Nanobody design against a GNAT acetyltransferase

A lysine on a target helix was the landmark of this site, with side chains from CDR1, CDR2 and CDR3 of the starting nanobody gathered around it. The target was an acetyltransferase (GNAT) domain-containing protein from Arcanobacterium phocae. All structures and binding effects described here were inferred by computation, and none was observed in an experiment.

Target sequence: MEQKQAIFSDSDTFSGDEIQQLYDSVGWSSYTQQLEVLLAGLRQSTRVVTARQNGKLIGLCRLMSDGATIVYIQDILVSPEFQRTSVGSRLLMLALEPYSGVRQKVLLTDNEEQQRAFYMKHGFTEIQDYSSSELRAFVQIHGV

Starting nanobody: EVQLVESGGGLVQAGGSLRLSCVASGITIEDEIMAWYRQPPGNERDWVATILGELTSYADSVKGRFTVSRDNAKNTLYLQMNSLEPEDTATYYCWDGDEQIWGQGTLVTVSS

Predicted structure:
């Protein structure tokens, strides 16, 4: 029996090869086409939580924050064989734990119902459904 | 068939406490991500709290006053609500995030 619990860490170190493998596994090859840029971004992120099984990097969540007023969740990804498990939710909850008092938590995600449902179970509301105040969001995204 | 049934709502004075229960059948909640939502009269449902294993998270408006927990032997999710305020008046729903199933709701009315 090889069912081993994933190990989560907020102080992990990881190689470029591991990062390339993880991001490519979920189809995010635009990130890995400029791997050094991605690695620089990971090093500059305020908090990175990893998930490993048997030493293998199987998931990661990274965010940017000033620690006080805003948190931006940049990436949350889980390798395909560990999707449909609690790994993604555990990554998100652990990543956000130190920021429970931060008023503004923000992210962008693909237009998929699975992604919408995932964030809703963690208390996020799509901006168009945020009825207590009318907000607009503006983006500038180059490439695909 | 998966069902979630909330209970424990009622009328309570401001400053009081209530404990809500959500009994699940047709599924074992121990490893599920579960949440409480509430719908104030005339408003949309608002997130209250989420629990997954030992991990919990709370909306700012209830932090420090409400506690989510579960009893795996009874397959029941709880919401302990302390220091209740009139603004906590709402119908409270439990939600199984993985099955995307809601309960019928239980009404909590907090009077001043």
């Amino acid at each position: 029996m090889e069912q081993k619990q994933a190990i989560f860490s907020d102080s992990d170190t990881f190689s470029g090869d591991e990062i390339q493998q993880l991001y490519d596994s979920v189809g995010w090859s635009s990130y890995t086409q400029q791997l050094e840029v991605l690695l620089a971004g990971l090093r500059q992120s305020t908090r990175v939580v990893t998930a490993r099984q048997n030493g293998k990097l199987i998931g990661l969540c990274r965010l940017m924050s000033d620690g006080a007023t805003i948190v931006y969740i940049q990436d949350i990804l889980v390798s395909p064989e560990f999707q449909r498990t609690s790994v993604g939710s555990r990554l998100l909850m652990l990543a956000l734990e130190p920021y429970s008092g931060v008023r503004q938590k923000v992210l962008l995600t693909d237009n998929e119902e699975q992604q919408r449902a995932f964030y809703m179970k963690h208390g996020f509301t799509e901006i168009q459904d945020y009825s207590s105040s009318e907000l607009r969001a503006f983006v500038q995204i180059h490439g695909v | 068939e998966v069902q979630l049934v909330e209970s424990g709502g009622g009328l309570v004075q401001a400053g009081g406490s209530l404990r809500l229960s959500c009994v699940a059948s047709g599924i074992t909640i121990e490893d599920e991500i579960m949440a409480w939502y509430r719908q104030p009269p005339g408003n949309e449902r608002d997130w209250v709290a989420t629990i997954l294993g030992e991990l919990t998270s709370y909306a700012d408006s209830v932090k420090g006053r409400f506690t989510v927990s579960r009893d795996n032997a009874k397959n029941t999710l709880y919401l302990q609500m302390n220091s209740l305020e009139p603004e906590d008046t709402a119908t409270y729903y439990c939600w199984d995030g993985d099955e995307q199933i809601w309960g019928q709701g239980t009404l909590v009315t907090v009077s001043s």

Residues are numbered sequentially along each chain, without an antibody numbering scheme. The lysine was target Lys121, on a helix that also carried Ala117, Met120 and His122. A second helical stretch of the target presented Ser86, Ser89, Arg90, Met93 and Leu94 to the binder's CDR2. Each trial edited the incumbent, the best design up to that point, and was compared with it.

Trial 1. Proline in place of Leu55, in the binder's CDR2, was predicted to be damaging. The leucine had rested against target Arg90, Met93 and Leu94, and the variant could not be placed on the target with confidence. Proline has less nonpolar reach and restricts the backbone, either of which could have spoiled the fit. Leu55 stayed.

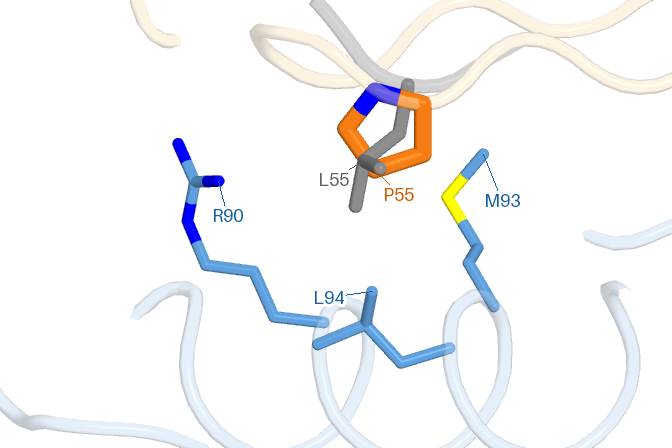
Proline in place of Leu55, laid onto the earlier design's pose near Arg90, Met93 and Leu94, with the old side chain gray, the new one orange and target residues blue. In every panel, a dashed line is a polar contact in that particular model; some don't hold up in repeat predictions, and the text doesn't count them.

Trial 2. Threonine in place of Ile33, in CDR1, was predicted to be advantageous and became part of the incumbent. Isoleucine had leaned on target Lys121 and His122, whereas threonine met only the lysine. Elsewhere, binder framework residue Lys63 gained a hydrogen bond to target Ser100. Improvement despite a lost contact suggested that isoleucine had been somewhat bulky for the space.

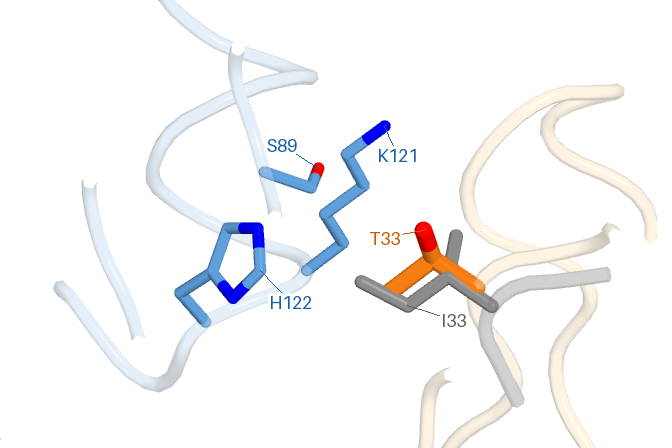
Threonine in place of Ile33, with target Ser89, Lys121 and His122.

Trial 3. With glutamate in place of Thr33, the prediction was severely damaging. Threonine's contact with target Lys121 gave way to a complex with no reliable arrangement. An acid beside a lysine looks attractive, but a long charged side chain needs room and is costly to bury, which may have outweighed any attraction. Thr33 was retained.

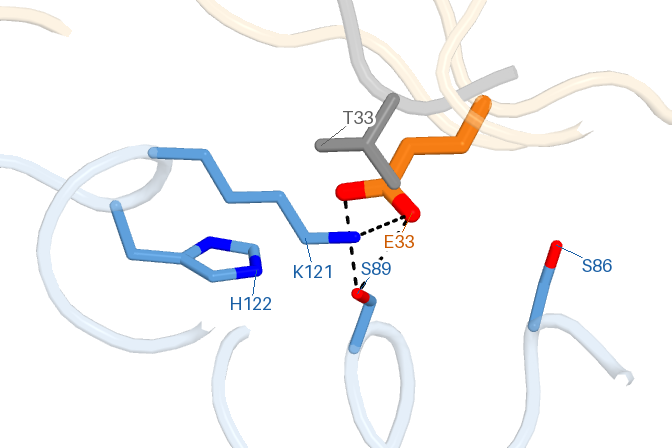
Glutamate in place of Thr33, with target Ser86, Ser89, Lys121 and His122.

Trial 4. Aspartate in place of Glu32 and serine in place of Thr33, both in CDR1, came with leucine in place of Gln100 in CDR3, and the set was predicted to be advantageous. Asp32 formed a salt bridge with target Lys121, where glutamate had made no lasting contact. Ser33 hydrogen-bonded to target Ser89 and Lys121, also reaching the lysine through its backbone. Gln100 had grazed target Glu113 and Ala117, while leucine had no regular partner.

Elsewhere in the binder, Trp95 met target Ala117, the Asp96 backbone bonded to Lys121, and Glu99 came near the like-charged Glu113. The Asp98 salt bridge to Lys121 and the new Lys63 bond disappeared. All three edits were carried forward, though none could be credited alone.

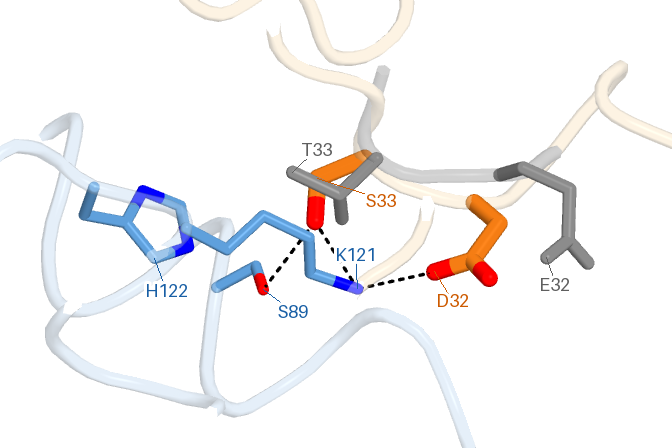
Serine in place of Thr33 and aspartate in place of Glu32, with target Ser89, Lys121 and His122.

Trial 5. Glutamine in place of Ser33 was predicted to be highly damaging. Serine had bonded to target Ser89 and Lys121, but the variant found no convincing binding mode. Glutamine resembles glutamate in size but is neutral, so length seemed a likelier shared problem than charge. The incumbent kept Ser33.

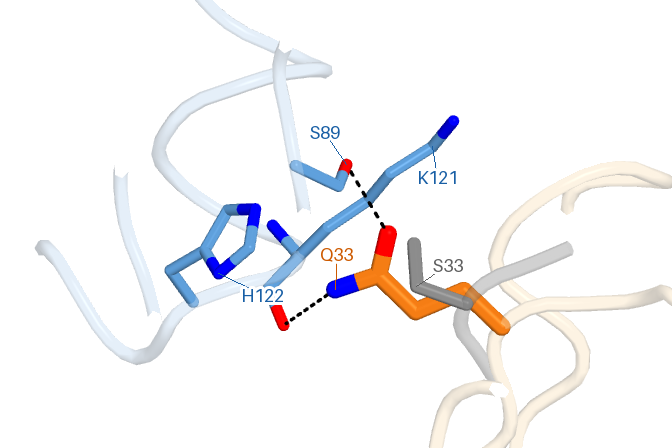
Glutamine in place of Ser33, with target Ser89, Lys121 and His122.

Trial 6. For aspartate in place of Leu52, in CDR2, the predicted effect was strongly damaging. Leucine had lain across target Ser86, Ser89, Arg90 and Met93. Aspartate still touched Ser86, hydrogen-bonded to Ser89 and paired with Lys121, but the binder shifted. Its Thr50 moved against Lys121, while Asp32 lost its salt bridge and Ser33 lost its Ser89 and backbone bonds. The new polar contacts apparently could not repay those losses and the missing nonpolar cover, and Leu52 remained.

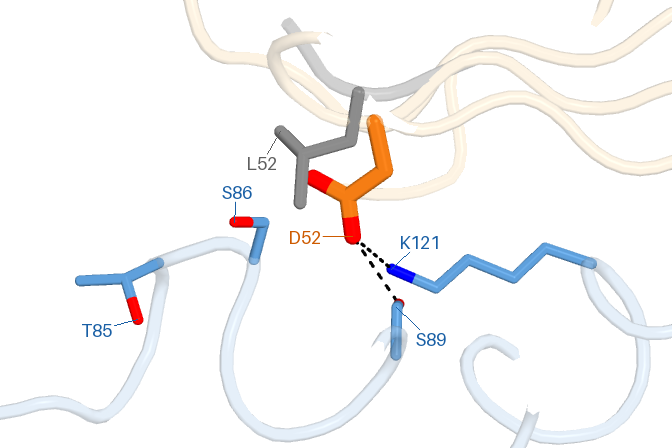
Aspartate in place of Leu52, with the old binder laid onto the new pose beside target Thr85, Ser86, Ser89 and Lys121.

Trial 7. Glutamine in place of Leu52 was predicted to be very damaging and was discarded. Leucine's fit along the target helix from Ser86 to Met93 was lost, and no dependable complex emerged. Since glutamine is uncharged and of comparable size, the position seemed to need leucine's nonpolar character or branched shape.

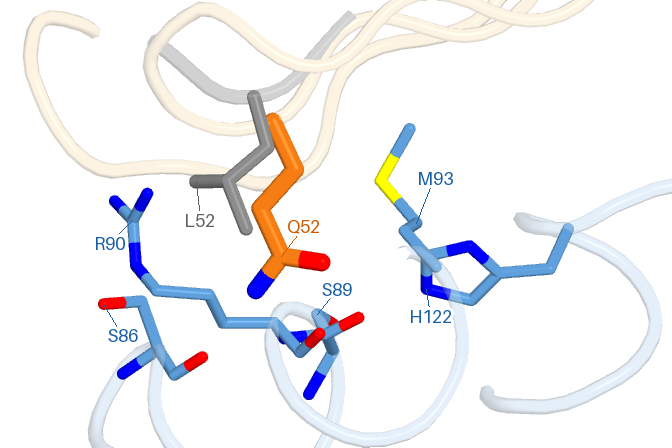
Glutamine in place of Leu52, laid onto the earlier design's pose near target Ser86, Ser89, Arg90, Met93 and His122.

Trial 8. Serine in place of Gly97, in CDR3, was predicted to be severely damaging. Glycine had only brushed target Ala117 and Lys121, yet the variant's placement became uncertain. Such light contacts did not explain the result. The loop may have needed a backbone shape that favors glycine, or lacked room for a side chain. Gly97 stayed.

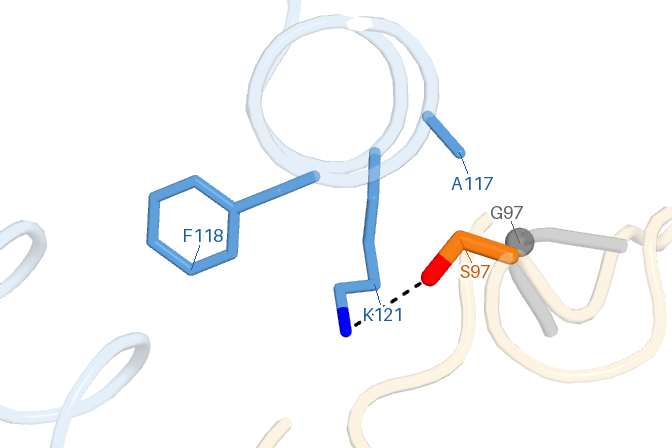
Serine in place of Gly97, with target Ala117, Phe118 and Lys121.

Trial 9. A damaging effect was predicted for serine in place of Leu52. Serine only skimmed target Ser86, Ser89, Arg90 and Met93, which leucine had covered. Binder Trp47 gained a hydrogen bond to the Lys121 backbone, but Ser33 lost one to that residue and Lys63 lost its bond to the target Ser100 backbone. The penalty was milder than with aspartate or glutamine, perhaps because serine left a gap without forcing a larger polar group into it. Leucine was kept.

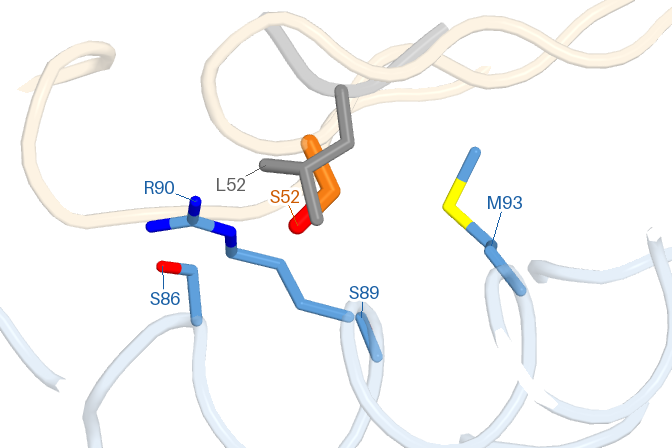
Serine in place of Leu52, with target Ser86, Ser89, Arg90 and Met93.

Trial 10. Arginine in place of Asp31, in CDR1, was predicted to be tolerated, with no clear change. Both residues made only glancing contact with target Ser86. Indifference to a charge reversal suggested a side chain facing mostly solvent. The incumbent stood.

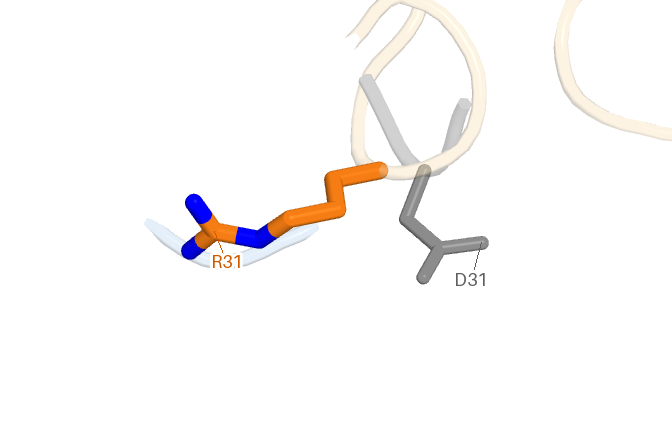
Arginine in place of Asp31, with no target residue close enough to be drawn.

Trial 11. Together, isoleucine in place of Ser33, glutamine in place of Ser57 in CDR2 and aspartate in place of Leu100 were predicted to be damaging. The binder shifted, and Ile33 traded serine's hydrogen bonds for contact with target Ser89, Arg90 and Met93. Gln57 pressed against Met93, which serine had hardly reached, and bonded to its backbone. Asp100 paired with target Lys121, where leucine had been idle. However, binder Asp32 lost that lysine, and Trp95 left target Ala117 and Met120. Renewed bulk at position 33 was a plausible cause but was not isolated. None of the edits was kept.

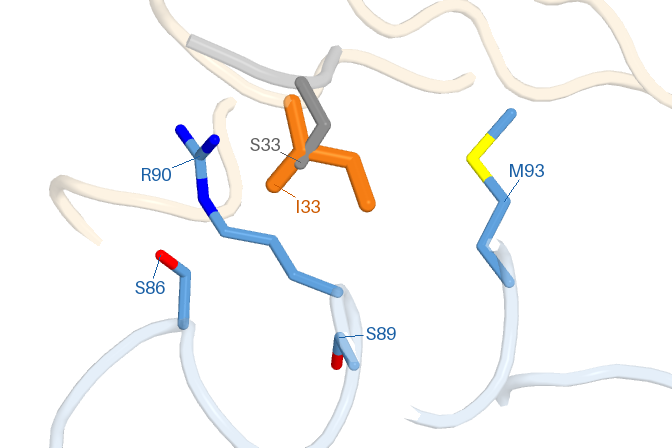
Isoleucine in place of Ser33, with the old binder laid onto the new pose beside target Ser86, Ser89, Arg90 and Met93.

Trial 12. Serine in place of Asp32 was predicted to be tolerated, leaving the design about level. The salt bridge to target Lys121 vanished and serine found no stable partner, while the binder's Asp31 backbone gained a hydrogen bond to target Ser86. Either the bridge was worth little or the new bond offset it. Asp32 remained.

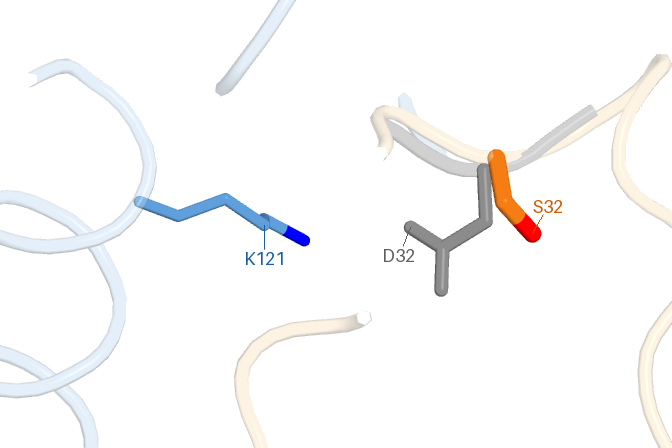
Serine in place of Asp32, with target Lys121.

Trial 13. Aspartate in place of Ser57 was tolerated in the prediction and did not displace the incumbent. Like serine, it sat at the fringe of target Met93, probably exposed enough for its charge to stay hydrated.

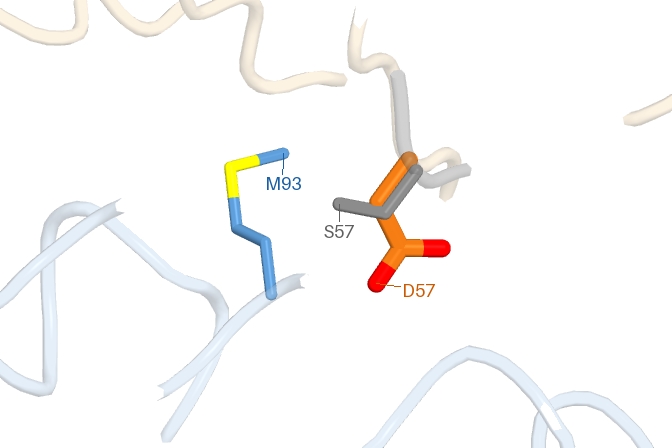
Aspartate in place of Ser57, with target Met93.

Trial 14. Glutamate in place of Ser33, glutamate in place of Leu52 and glutamine in place of Trp95 in CDR3 were jointly predicted to be highly damaging. The edits removed serine's hydrogen bonds, leucine's helix contacts and tryptophan's cover over target Ala117, Met120 and Lys121, and no credible complex was found. Similar edits at positions 33 and 52 had each been heavily penalized alone, so the value of Trp95 could not be separated out. The incumbent was unchanged.

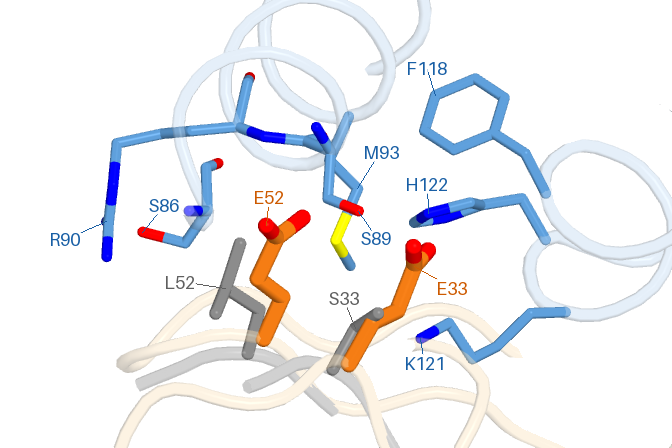
Glutamate in place of both Ser33 and Leu52, laid onto the earlier design's pose near target Ser89, Arg90, Met93 and Lys121.

Trial 15. An advantageous effect was predicted for alanine in place of Ser33. The side-chain hydrogen bonds to target Ser89 and Lys121 went, but the backbone bond to Lys121 survived and the methyl group nestled against the lysine. A buried hydroxyl must repay the cost of shedding water, and serine's bonds may not have done so. Ala33 was carried forward.

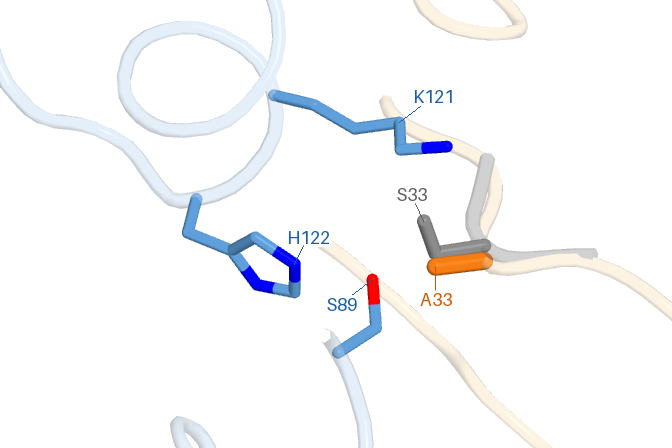
Alanine in place of Ser33, with target Ser89, Lys121 and His122.

Trial 16. Isoleucine in place of Gly53, in CDR2, was predicted to be damaging. Both residues lay at the edge of target Arg90, so the contacts gave no explanation. A β-branched side chain may have strained the loop while offering the arginine no polar partner. Gly53 was retained.

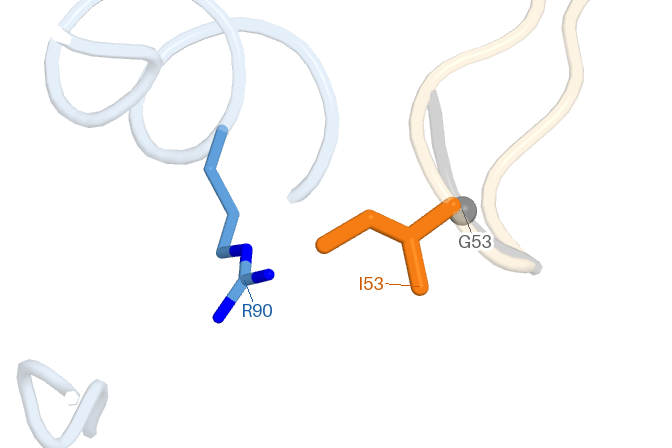
Isoleucine in place of Gly53, with target Arg90.

Trial 17. With aspartate in place of Gly53, the prediction was advantageous. A faint contact with target Arg90 became a salt bridge, and binder Asp32 additionally settled against target Ser86 and hydrogen-bonded to Ser89. The position could therefore hold a side chain, and a short acid appeared to complement the arginine. The edit was kept.

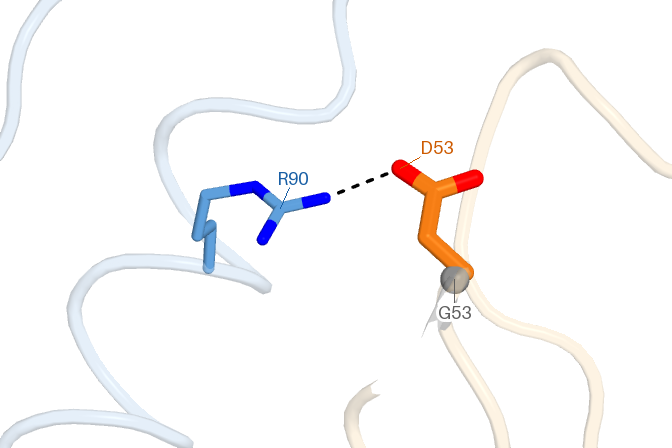
Aspartate in place of Gly53, with target Arg90.

The best design overall came from trial 17. It was predicted to be far better than the start, with a confidently modelled interface, and differed by carrying Asp32, Ala33, Asp53 and Leu100.

Final nanobody: EVQLVESGGGLVQAGGSLRLSCVASGITIEDDAMAWYRQPPGNERDWVATILDELTSYADSVKGRFTVSRDNAKNTLYLQMNSLEPEDTATYYCWDGDELIWGQGTLVTVSS

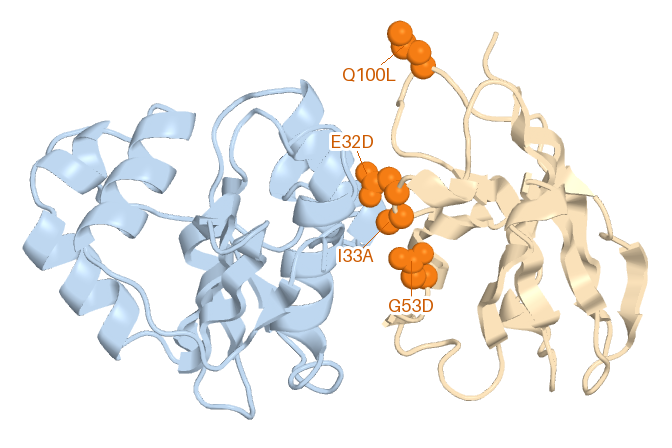
The whole final complex, with the target pale blue, the binder pale orange and side chains that differ from the start as orange spheres.

The predictions favored a close fit around target Lys121. Binder position 33 did best with alanine, while long polar side chains there were heavily penalized. Gly97 was best left alone. Binder Ala35 and Trp95 also lay against the lysine, the Asp96 backbone bonded to it, and Asp32 supplied a salt bridge that had seemed dispensable when tested. Binder Tyr37, Trp47, Thr50 and Lys63 contributed further contacts but were never edited.

On the other helix, the predictions favored leucines at binder positions 52 and 55 over the surface around target Arg90 and Met93, with an acid at 53 joining Glu54 in pairing with Arg90. They disfavored polar residues at 52, proline at 55 and isoleucine at 53, while positions 31 and 57 accepted changes of charge. Salt bridges to Lys121 gained alongside a displaced binder and lost nonpolar contacts were not predicted to pay.